# Nanobody substitutions against a Brachyspira HMA domain

The target was a heavy-metal-associated (HMA) domain-containing protein from Brachyspira, and the sequence used may be just one domain of it.

Target sequence: MKNVTIKIKGMGCQNCVKAVTEELSALDGVSKVNVSLENACAEVEYDESKVSTDKMLDTIKELEYEPSL

The binder was a nanobody of 122 residues, numbered sequentially rather than by an antibody scheme.

Starting sequence: QVQLQESGGGLVQAGGSLRLSCAVSGSGFSIDIMGWYRQAPGKQREFVASIDDGGITKYRDSVKGRFTISRDNAKNTVYLQMNSLKPEDTAVYYCNAIVTFIEYPLTLFAYWGQGTQVTVSS

A model of the two together, with the target as the first chain:
Amino acid sequence: MKNVTIKIKGMGCQNCVKAVTEELSALDGVSKVNVSLENACAEVEYDESKVSTDKMLDTIKELEYEPSL
Amino acid sequence: QVQLQESGGGLVQAGGSLRLSCAVSGSGFSIDIMGWYRQAPGKQREFVASIDDGGITKYRDSVKGRFTISRDNAKNTVYLQMNSLKPEDTAVYYCNAIVTFIEYPLTLFAYWGQGTQVTVSS
């Protein structure tokens, strides 16, 4: 199990946070997620044999936000 | 601390019914979304159904009309009524909850249960 913090630009409301939380949590291999509007970031606990951080970034980009590590 | 406990899985013949339950324990939070996902051996985990705090439901197309999600807010429990079960519904079913803690009103947290096995025989 690994942990990563992903910075996210462009989240303007709690509905944005809700969408990011749902989609990151749904990735196979993700065990815990929290997404903070005030800190503009997601904290993810994951199984690196099942999911990559690149997949997490792509998921957030598909929601039209700007992620970075 | 938020904990999710699934129950209600088992073995059933095709055409049968099962009712899954997931109880969410802990204090100091509200539950924004509860849902069910499933995973068959060798396959990716897939969405089954969800229900938000306003009662809006979503379903995977292949389960619409057969499965019904509901929640009991007094018990912090979500249910999945599964009717007309098919062998392809065989999987481990996982409960998911997305919550807001009173202390962190602008942060959402997602939690998973440990899963309950559903096996549908032909």

The site comprised the target's helical stretch from Gln14 to Ala26, the strand from Ser31 to Ser36, and adjoining loops. The binder's CDR3 ran along the strand, pairing backbones with the target's Val33, Val35 and Leu37, while CDR1 touched the helix and framework residues lay near the target's Ser25 and Asp28.

Nothing here was measured: all structures and effects are predictions. Each trial modified the best design so far, called the reference, and was compared with it.

## Trial 1: Leu106→Asn + Thr107→Ser

This pair ranked far lower than the starting design. In CDR3, Asn106 kept the backbone pairing with the target's Leu37 but lost leucine's packing against Leu37 and Glu38. Ser107 still hydrogen-bonded to the target's Ser36 but no longer touched Asn34 or Val35. Both substitutions removed nonpolar surface, which may explain why keeping the hydrogen bonds was not enough.

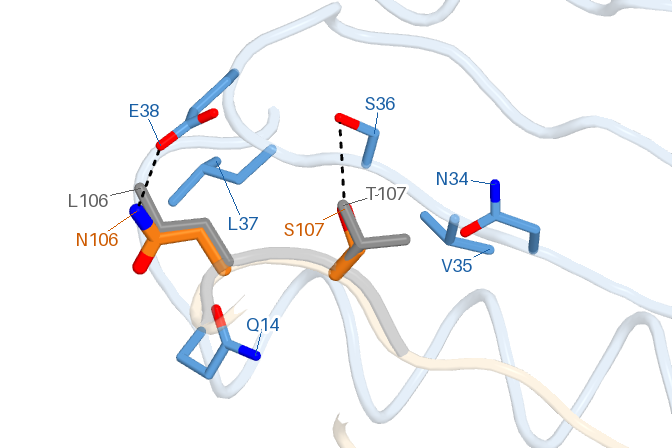
Leu106→Asn + Thr107→Ser near the target's Asn34 to Glu38, with old side chains gray, new ones orange and target residues blue. Dashes in these pictures mark polar contacts in a single prediction; the text follows the consensus of the predictions, so the two can differ.

## Trial 2: Leu108→Phe + Phe109→Leu

The predicted effect of swapping these CDR3 neighbours was strongly negative. Phe108 retained leucine's contacts with the target's Val17, Lys18 and Thr21 and also reached Gln14, while Leu109 still rested on Asn34. However, the binder's Thr107 lost its hydrogen bond to Ser36 and its contact with Asn34. The larger ring at 108 may have nudged the loop out of place.

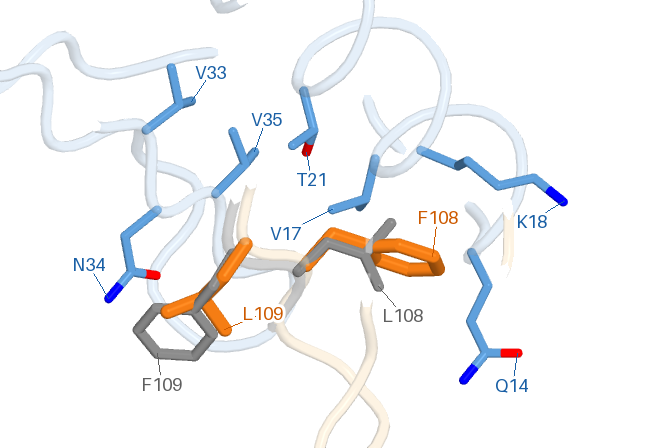
Leu108→Phe + Phe109→Leu beside the target's Gln14, Val17, Lys18, Thr21 and Asn34.

## Trial 3: Leu106→His + Ala110→Leu

These substitutions ranked much lower. His106 kept its backbone pairing but stopped packing against the target's Leu37. Leu110, further along CDR3, added packing with the target's Ser25 and Val33, and the framework contact with Asp28 shifted from the binder's Gln39 to Gln44 and the Arg45 backbone. As in trial 1, losing a leucine-to-leucine contact was a plausible cost, though crowding at 110 could also have contributed.

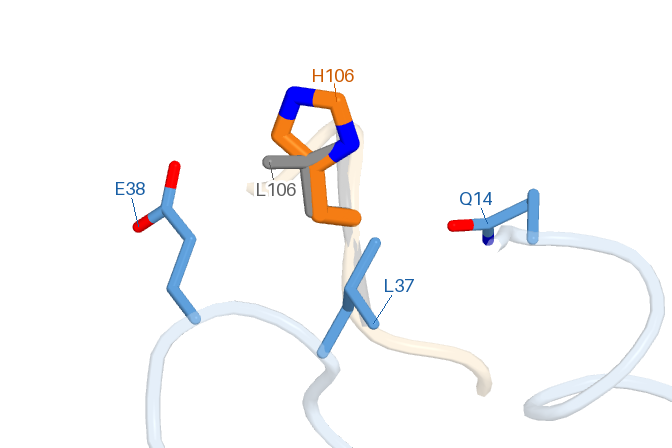
Leu106→His beside the target's Gln14, Leu37 and Glu38.

## Trial 4: Ile33→Tyr + Thr107→Tyr

With two tyrosines, the design ranked far lower. The binder's Ile33, in CDR1, had lain against the target's Lys18 and Glu22, and Thr107 against Asn34, Val35 and Ser36. The new complex could not be modelled with confidence, so excess bulk at either position is only a guess at the cause.

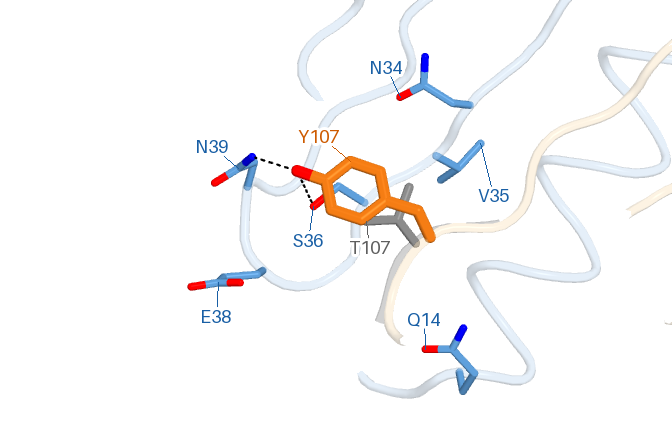
Thr107→Tyr near the target's Asn34, Val35, Ser36 and Glu38.

## Trial 5: Ile33→Lys + Thr107→Asn

Here the predicted effect was negative. The binder's Lys33 traded isoleucine's packing for a salt bridge with the target's Glu22, and Asn107 hydrogen-bonded to Asn34 as well as Ser36. Meanwhile, the binder's Tyr37, Arg45 and Ile98 lost packing against the target's Ala26, Asp28 and Thr21, respectively. Polar contacts must compete with water, and these apparently did not repay the looser fit.

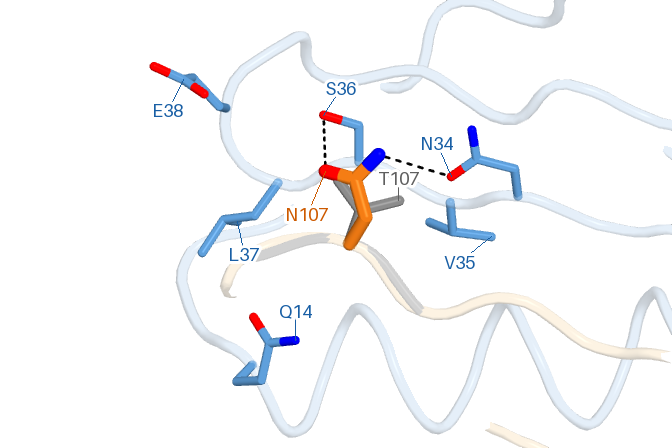
Thr107→Asn alongside the target's Asn34, Val35 and Ser36.

## Trial 6: Leu108→Thr + Ala110→Val

This pair ranked higher and became the reference. Thr108 preserved leucine's packing against the target's Val17, Lys18 and Thr21 and added hydrogen bonds to Thr21 and the Val35 backbone. Threonine's methyl and hydroxyl seem suited to this partly polar spot between helix and strand. Val110 added packing against the target's Ser25 and Val33.

Elsewhere, the binder's Asp32 gained a salt bridge with Lys18 and its Ser50 a hydrogen bond with Glu22, while Gln44 replaced Gln39 in contacting Asp28. Either substitution, or both, could have brought the gain.

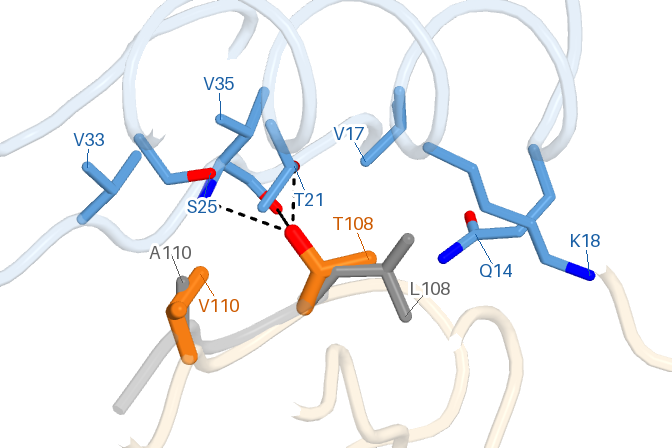
Leu108→Thr + Ala110→Val among the target's Val17, Lys18, Thr21, Ser25, Val33 and Val35.

## Trial 7: Asp32→Glu + Val110→Thr

The predicted effect was positive, making this the new reference, with Glu32, Thr108 and Thr110 carried forward. In CDR1, Glu32 still lay against the target's Lys18 but lacked aspartate's salt bridge. Thr110 gave up contact with the target's Ser25, stayed against Val33 and added a hydrogen bond to its backbone. Threonine resembles valine in shape but can also engage a strand's exposed polar edge, which may have helped, although the two changes were not separated.

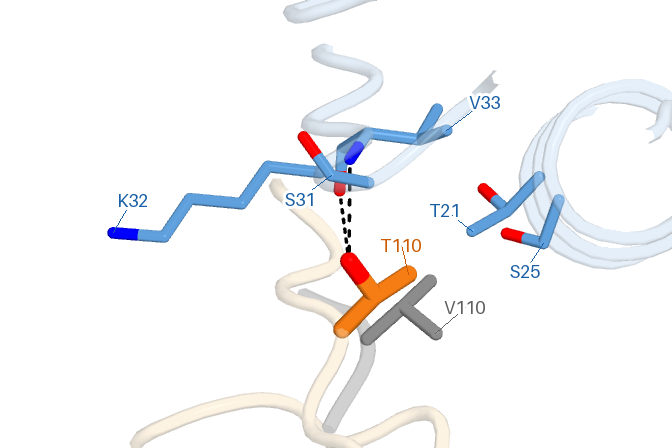
Val110→Thr near the target's Thr21, Ser25 and Val33.

## Trial 8: Glu32→Asp + Lys58→Leu

The design ranked far lower with these changes. The binder's Asp32 regained its salt bridge with the target's Lys18. In CDR2, Lys58 had formed salt bridges with the target's Glu22 and Glu23, whereas Leu58 made no lasting contact. Leaving that acidic pair without its positive partner was the likelier cost, since Asp32 had been present in earlier references.

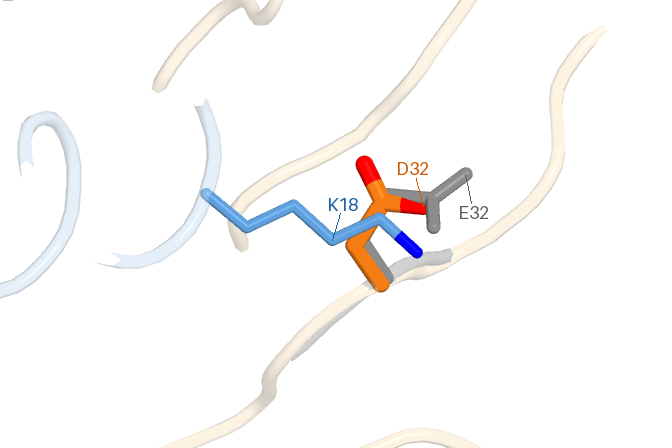
Glu32→Asp next to the target's Lys18.

## Trial 9: Pro105→Arg + Thr107→Ile

This combination ranked lower. Arg105, in CDR3, kept proline's backbone hydrogen bond to the target's Gln14 and added nothing with its side chain. Ile107 still touched the target's Ser36 but, lacking a hydroxyl, could not hydrogen-bond to it. That loss, or the removal of proline's rigidity, may account for the drop.

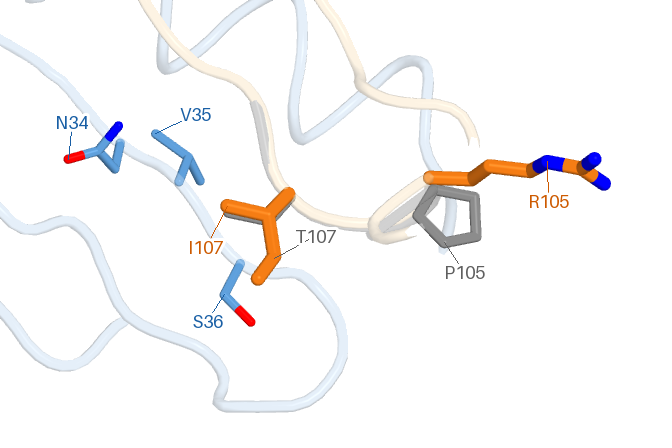
Thr107→Ile + Pro105→Arg, shown with the target's Asn34, Val35 and Ser36.

## Trial 10: Ile98→Phe + Leu106→Asp

A large negative effect was predicted for this pair. In the reference, CDR3's Ile98 had packed against the target's Thr21 and Glu22, and Leu106 against Leu37. No reliable binding geometry emerged for the variant. The ring might have crowded the helix, or aspartate might have been repelled by the target's nearby Glu38.

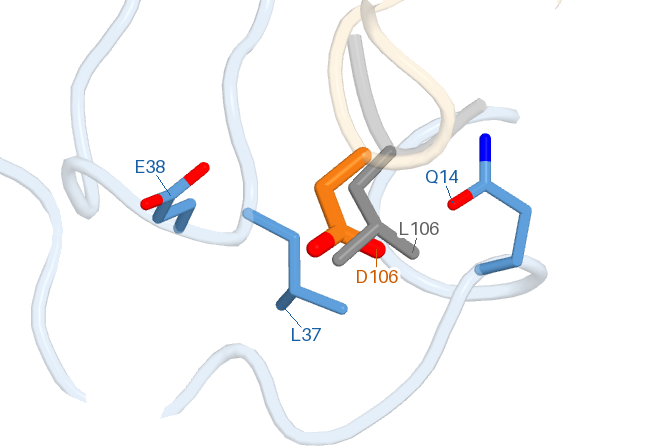
Leu106→Asp near the target's Gln14, Leu37 and Glu38.

## Trial 11: Ile98→Gln + Thr108→Met

These substitutions also ranked far below the reference. Both original residues had touched the target's Thr21. Glutamine made position 98 polar, and methionine removed the hydroxyl at 108. Either could have disturbed the fit against the helix, but the modelled complex was too uncertain to show new contacts.

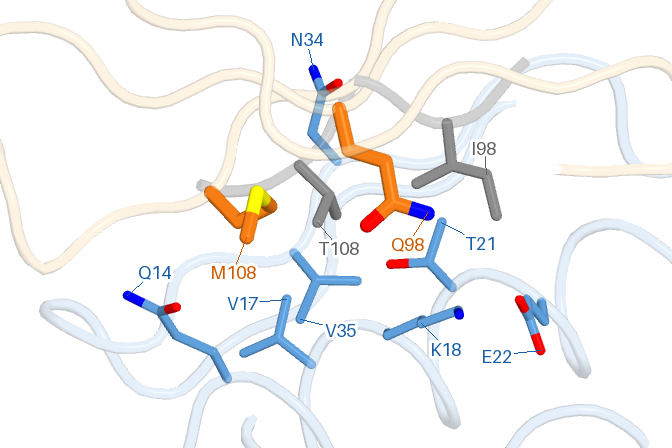
Thr108→Met + Ile98→Gln around the target's Val17, Thr21, Glu22 and Val35.

## Trial 12: Thr107→Asn + Thr108→Leu

The predicted effect was strongly negative. Asn107 again hydrogen-bonded to the target's Asn34 and Ser36. Leu108 packed against the helix and kept its backbone pairing with Val35, but lost threonine's hydrogen bonds to Thr21, Asn34 and the Val35 backbone. The binder's Glu32 and Trp112 also lost packing against Lys18 and Ser25, respectively. The added bond at 107 apparently could not offset these losses.

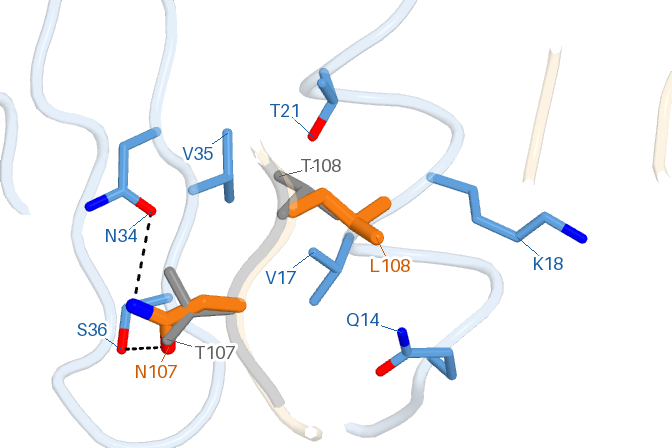
Thr108→Leu + Thr107→Asn beside the target's Val17, Thr21, Asn34, Val35 and Ser36.

## Trial 13: Thr107→Met + Thr108→Leu

Replacing both threonines this way ranked much lower. Met107 touched the target's Ser36 without hydrogen-bonding to it. Leu108 kept its backbone bonds to Asn34 and Val35, but the hydroxyl's bonds were gone, and the binder's Glu32 again left Lys18. Backbone pairing and nonpolar contact seemed unable to make up for the missing hydroxyls.

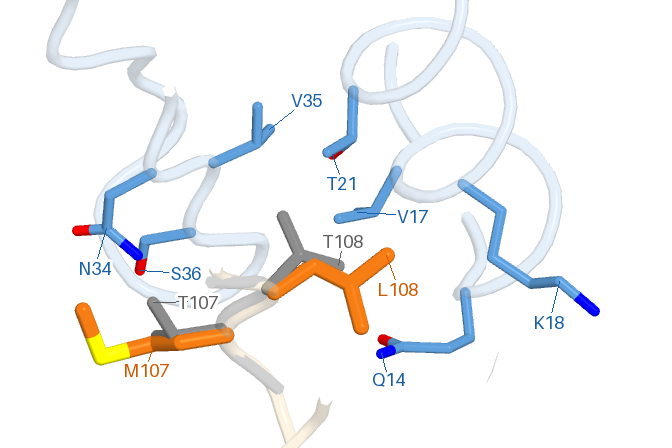
Thr108→Leu + Thr107→Met with the target's Val17, Lys18, Thr21, Val35 and Ser36.

## Trial 14: Ile98→His + Thr108→Ser

For this pair the predicted effect was large and negative. Both substitutions reduced the nonpolar character of residues that had faced the target's Thr21, but no dependable arrangement of the complex was found to confirm a cause. Phenylalanine, glutamine and histidine at 98 had each now accompanied such uncertainty, always alongside another change.

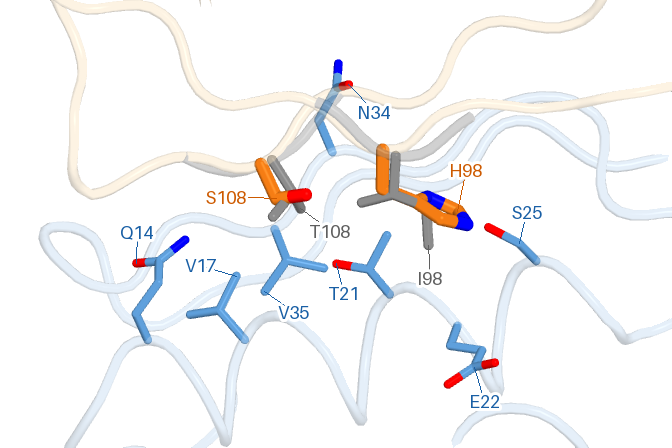
Thr108→Ser + Ile98→His near the target's Val17, Thr21, Glu22 and Val35.

## Trial 15: Gly28→Ser + Thr108→Leu

The variant ranked far lower. The binder's position 28, in CDR1, made no persistent target contact as either residue. Leu108 gained packing against the target's Lys18 but again lost the hydrogen bonds to Thr21, Asn34 and the Val35 backbone. This was the clearest hint that threonine mattered at 108, although replacing glycine could have altered CDR1's shape.

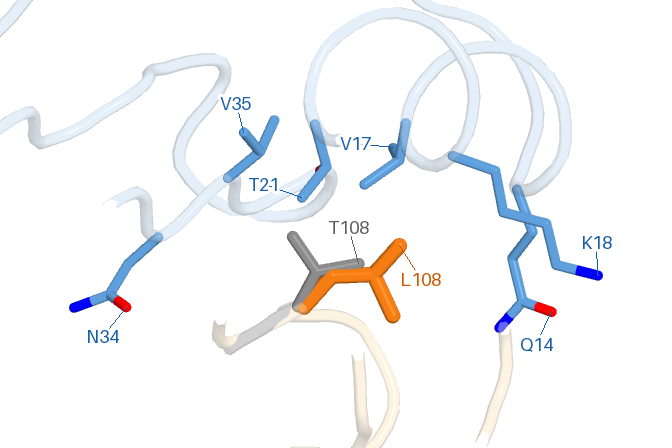
Thr108→Leu among the target's Val17, Lys18, Thr21, Asn34 and Val35.

## Trial 16: Thr108→Ser + Phe109→Ile

A negative effect was predicted here. Ile109 rested on the target's Asn34 as phenylalanine had. Ser108 stayed against Thr21 and paired with Val35, but lost contact with Val17 and exchanged its other hydrogen bonds for one to Gln14. Threonine's methyl may both fill space and hold the hydroxyl in position.

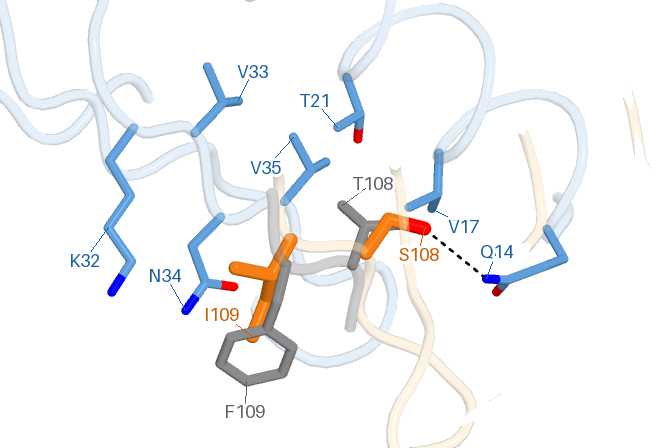
Thr108→Ser + Phe109→Ile near the target's Gln14, Val17, Thr21, Asn34 and Val35.

## Trial 17: Glu32→Thr + Thr108→Ser

This design ranked far lower. The binder's Thr32 still touched the target's Lys18, which gained a salt bridge with the binder's Asp52. Ser108 kept the hydrogen bond to Thr21 this time, yet again lost Val17, Asn34 and the extra bond to the Val35 backbone. A hydroxyl alone seemed insufficient, though removing the charge at 32 may have contributed.

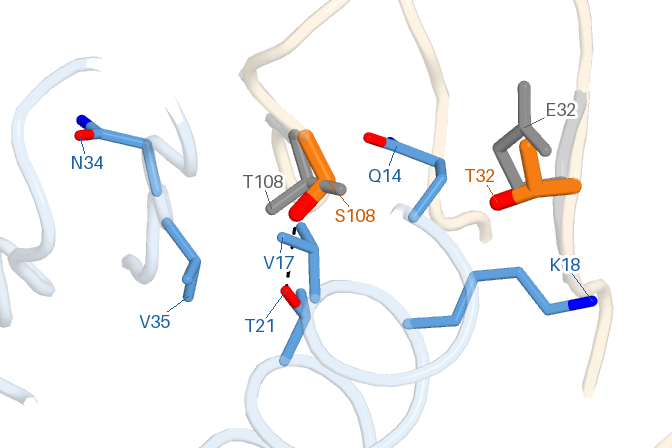
Thr108→Ser + Glu32→Thr beside the target's Val17, Lys18, Thr21 and Val35.

## The final design

The best design came from trial 7 and carried Asp32→Glu + Leu108→Thr + Ala110→Thr relative to the start. It ranked higher than the starting nanobody, and its interface was predicted with confidence.

Final sequence: QVQLQESGGGLVQAGGSLRLSCAVSGSGFSIEIMGWYRQAPGKQREFVASIDDGGITKYRDSVKGRFTISRDNAKNTVYLQMNSLKPEDTAVYYCNAIVTFIEYPLTTFTYWGQGTQVTVSS

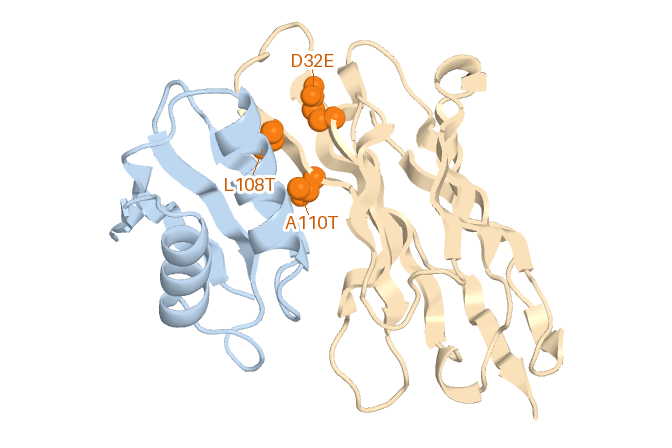
The whole final complex, with the target pale blue, the binder pale orange and side chains that differ from the start as orange spheres.

## What this target wants from a binder

The predictions favor a CDR3 that pairs with the target's strand through binder positions 106, 108 and 110, with threonines at 107, 108 and 110 adding hydrogen bonds. Position 108 has the most support: threonine touched the target's Val17 and Thr21 while bonding to both helix and strand, which leucine and serine did only in part.

Around this core, the predictions favor aliphatic side chains at binder positions 33 and 98 against the helix, and leucine at 106 against the target's Leu37. They also favor lysine at 58 opposite the target's Glu22 and Glu23, and acidic residues near its Lys18, such as the binder's Glu32 and Asp53. The framework's Tyr37, Arg45 and Trp112, never varied, completed the interface around the end of the helix.

The models argue against aromatic rings at 33, 98, 107 or 108, polar replacements at 98 or 106, and trading snug packing for an extra polar contact. Because every trial changed two residues, each of these preferences remains an inference.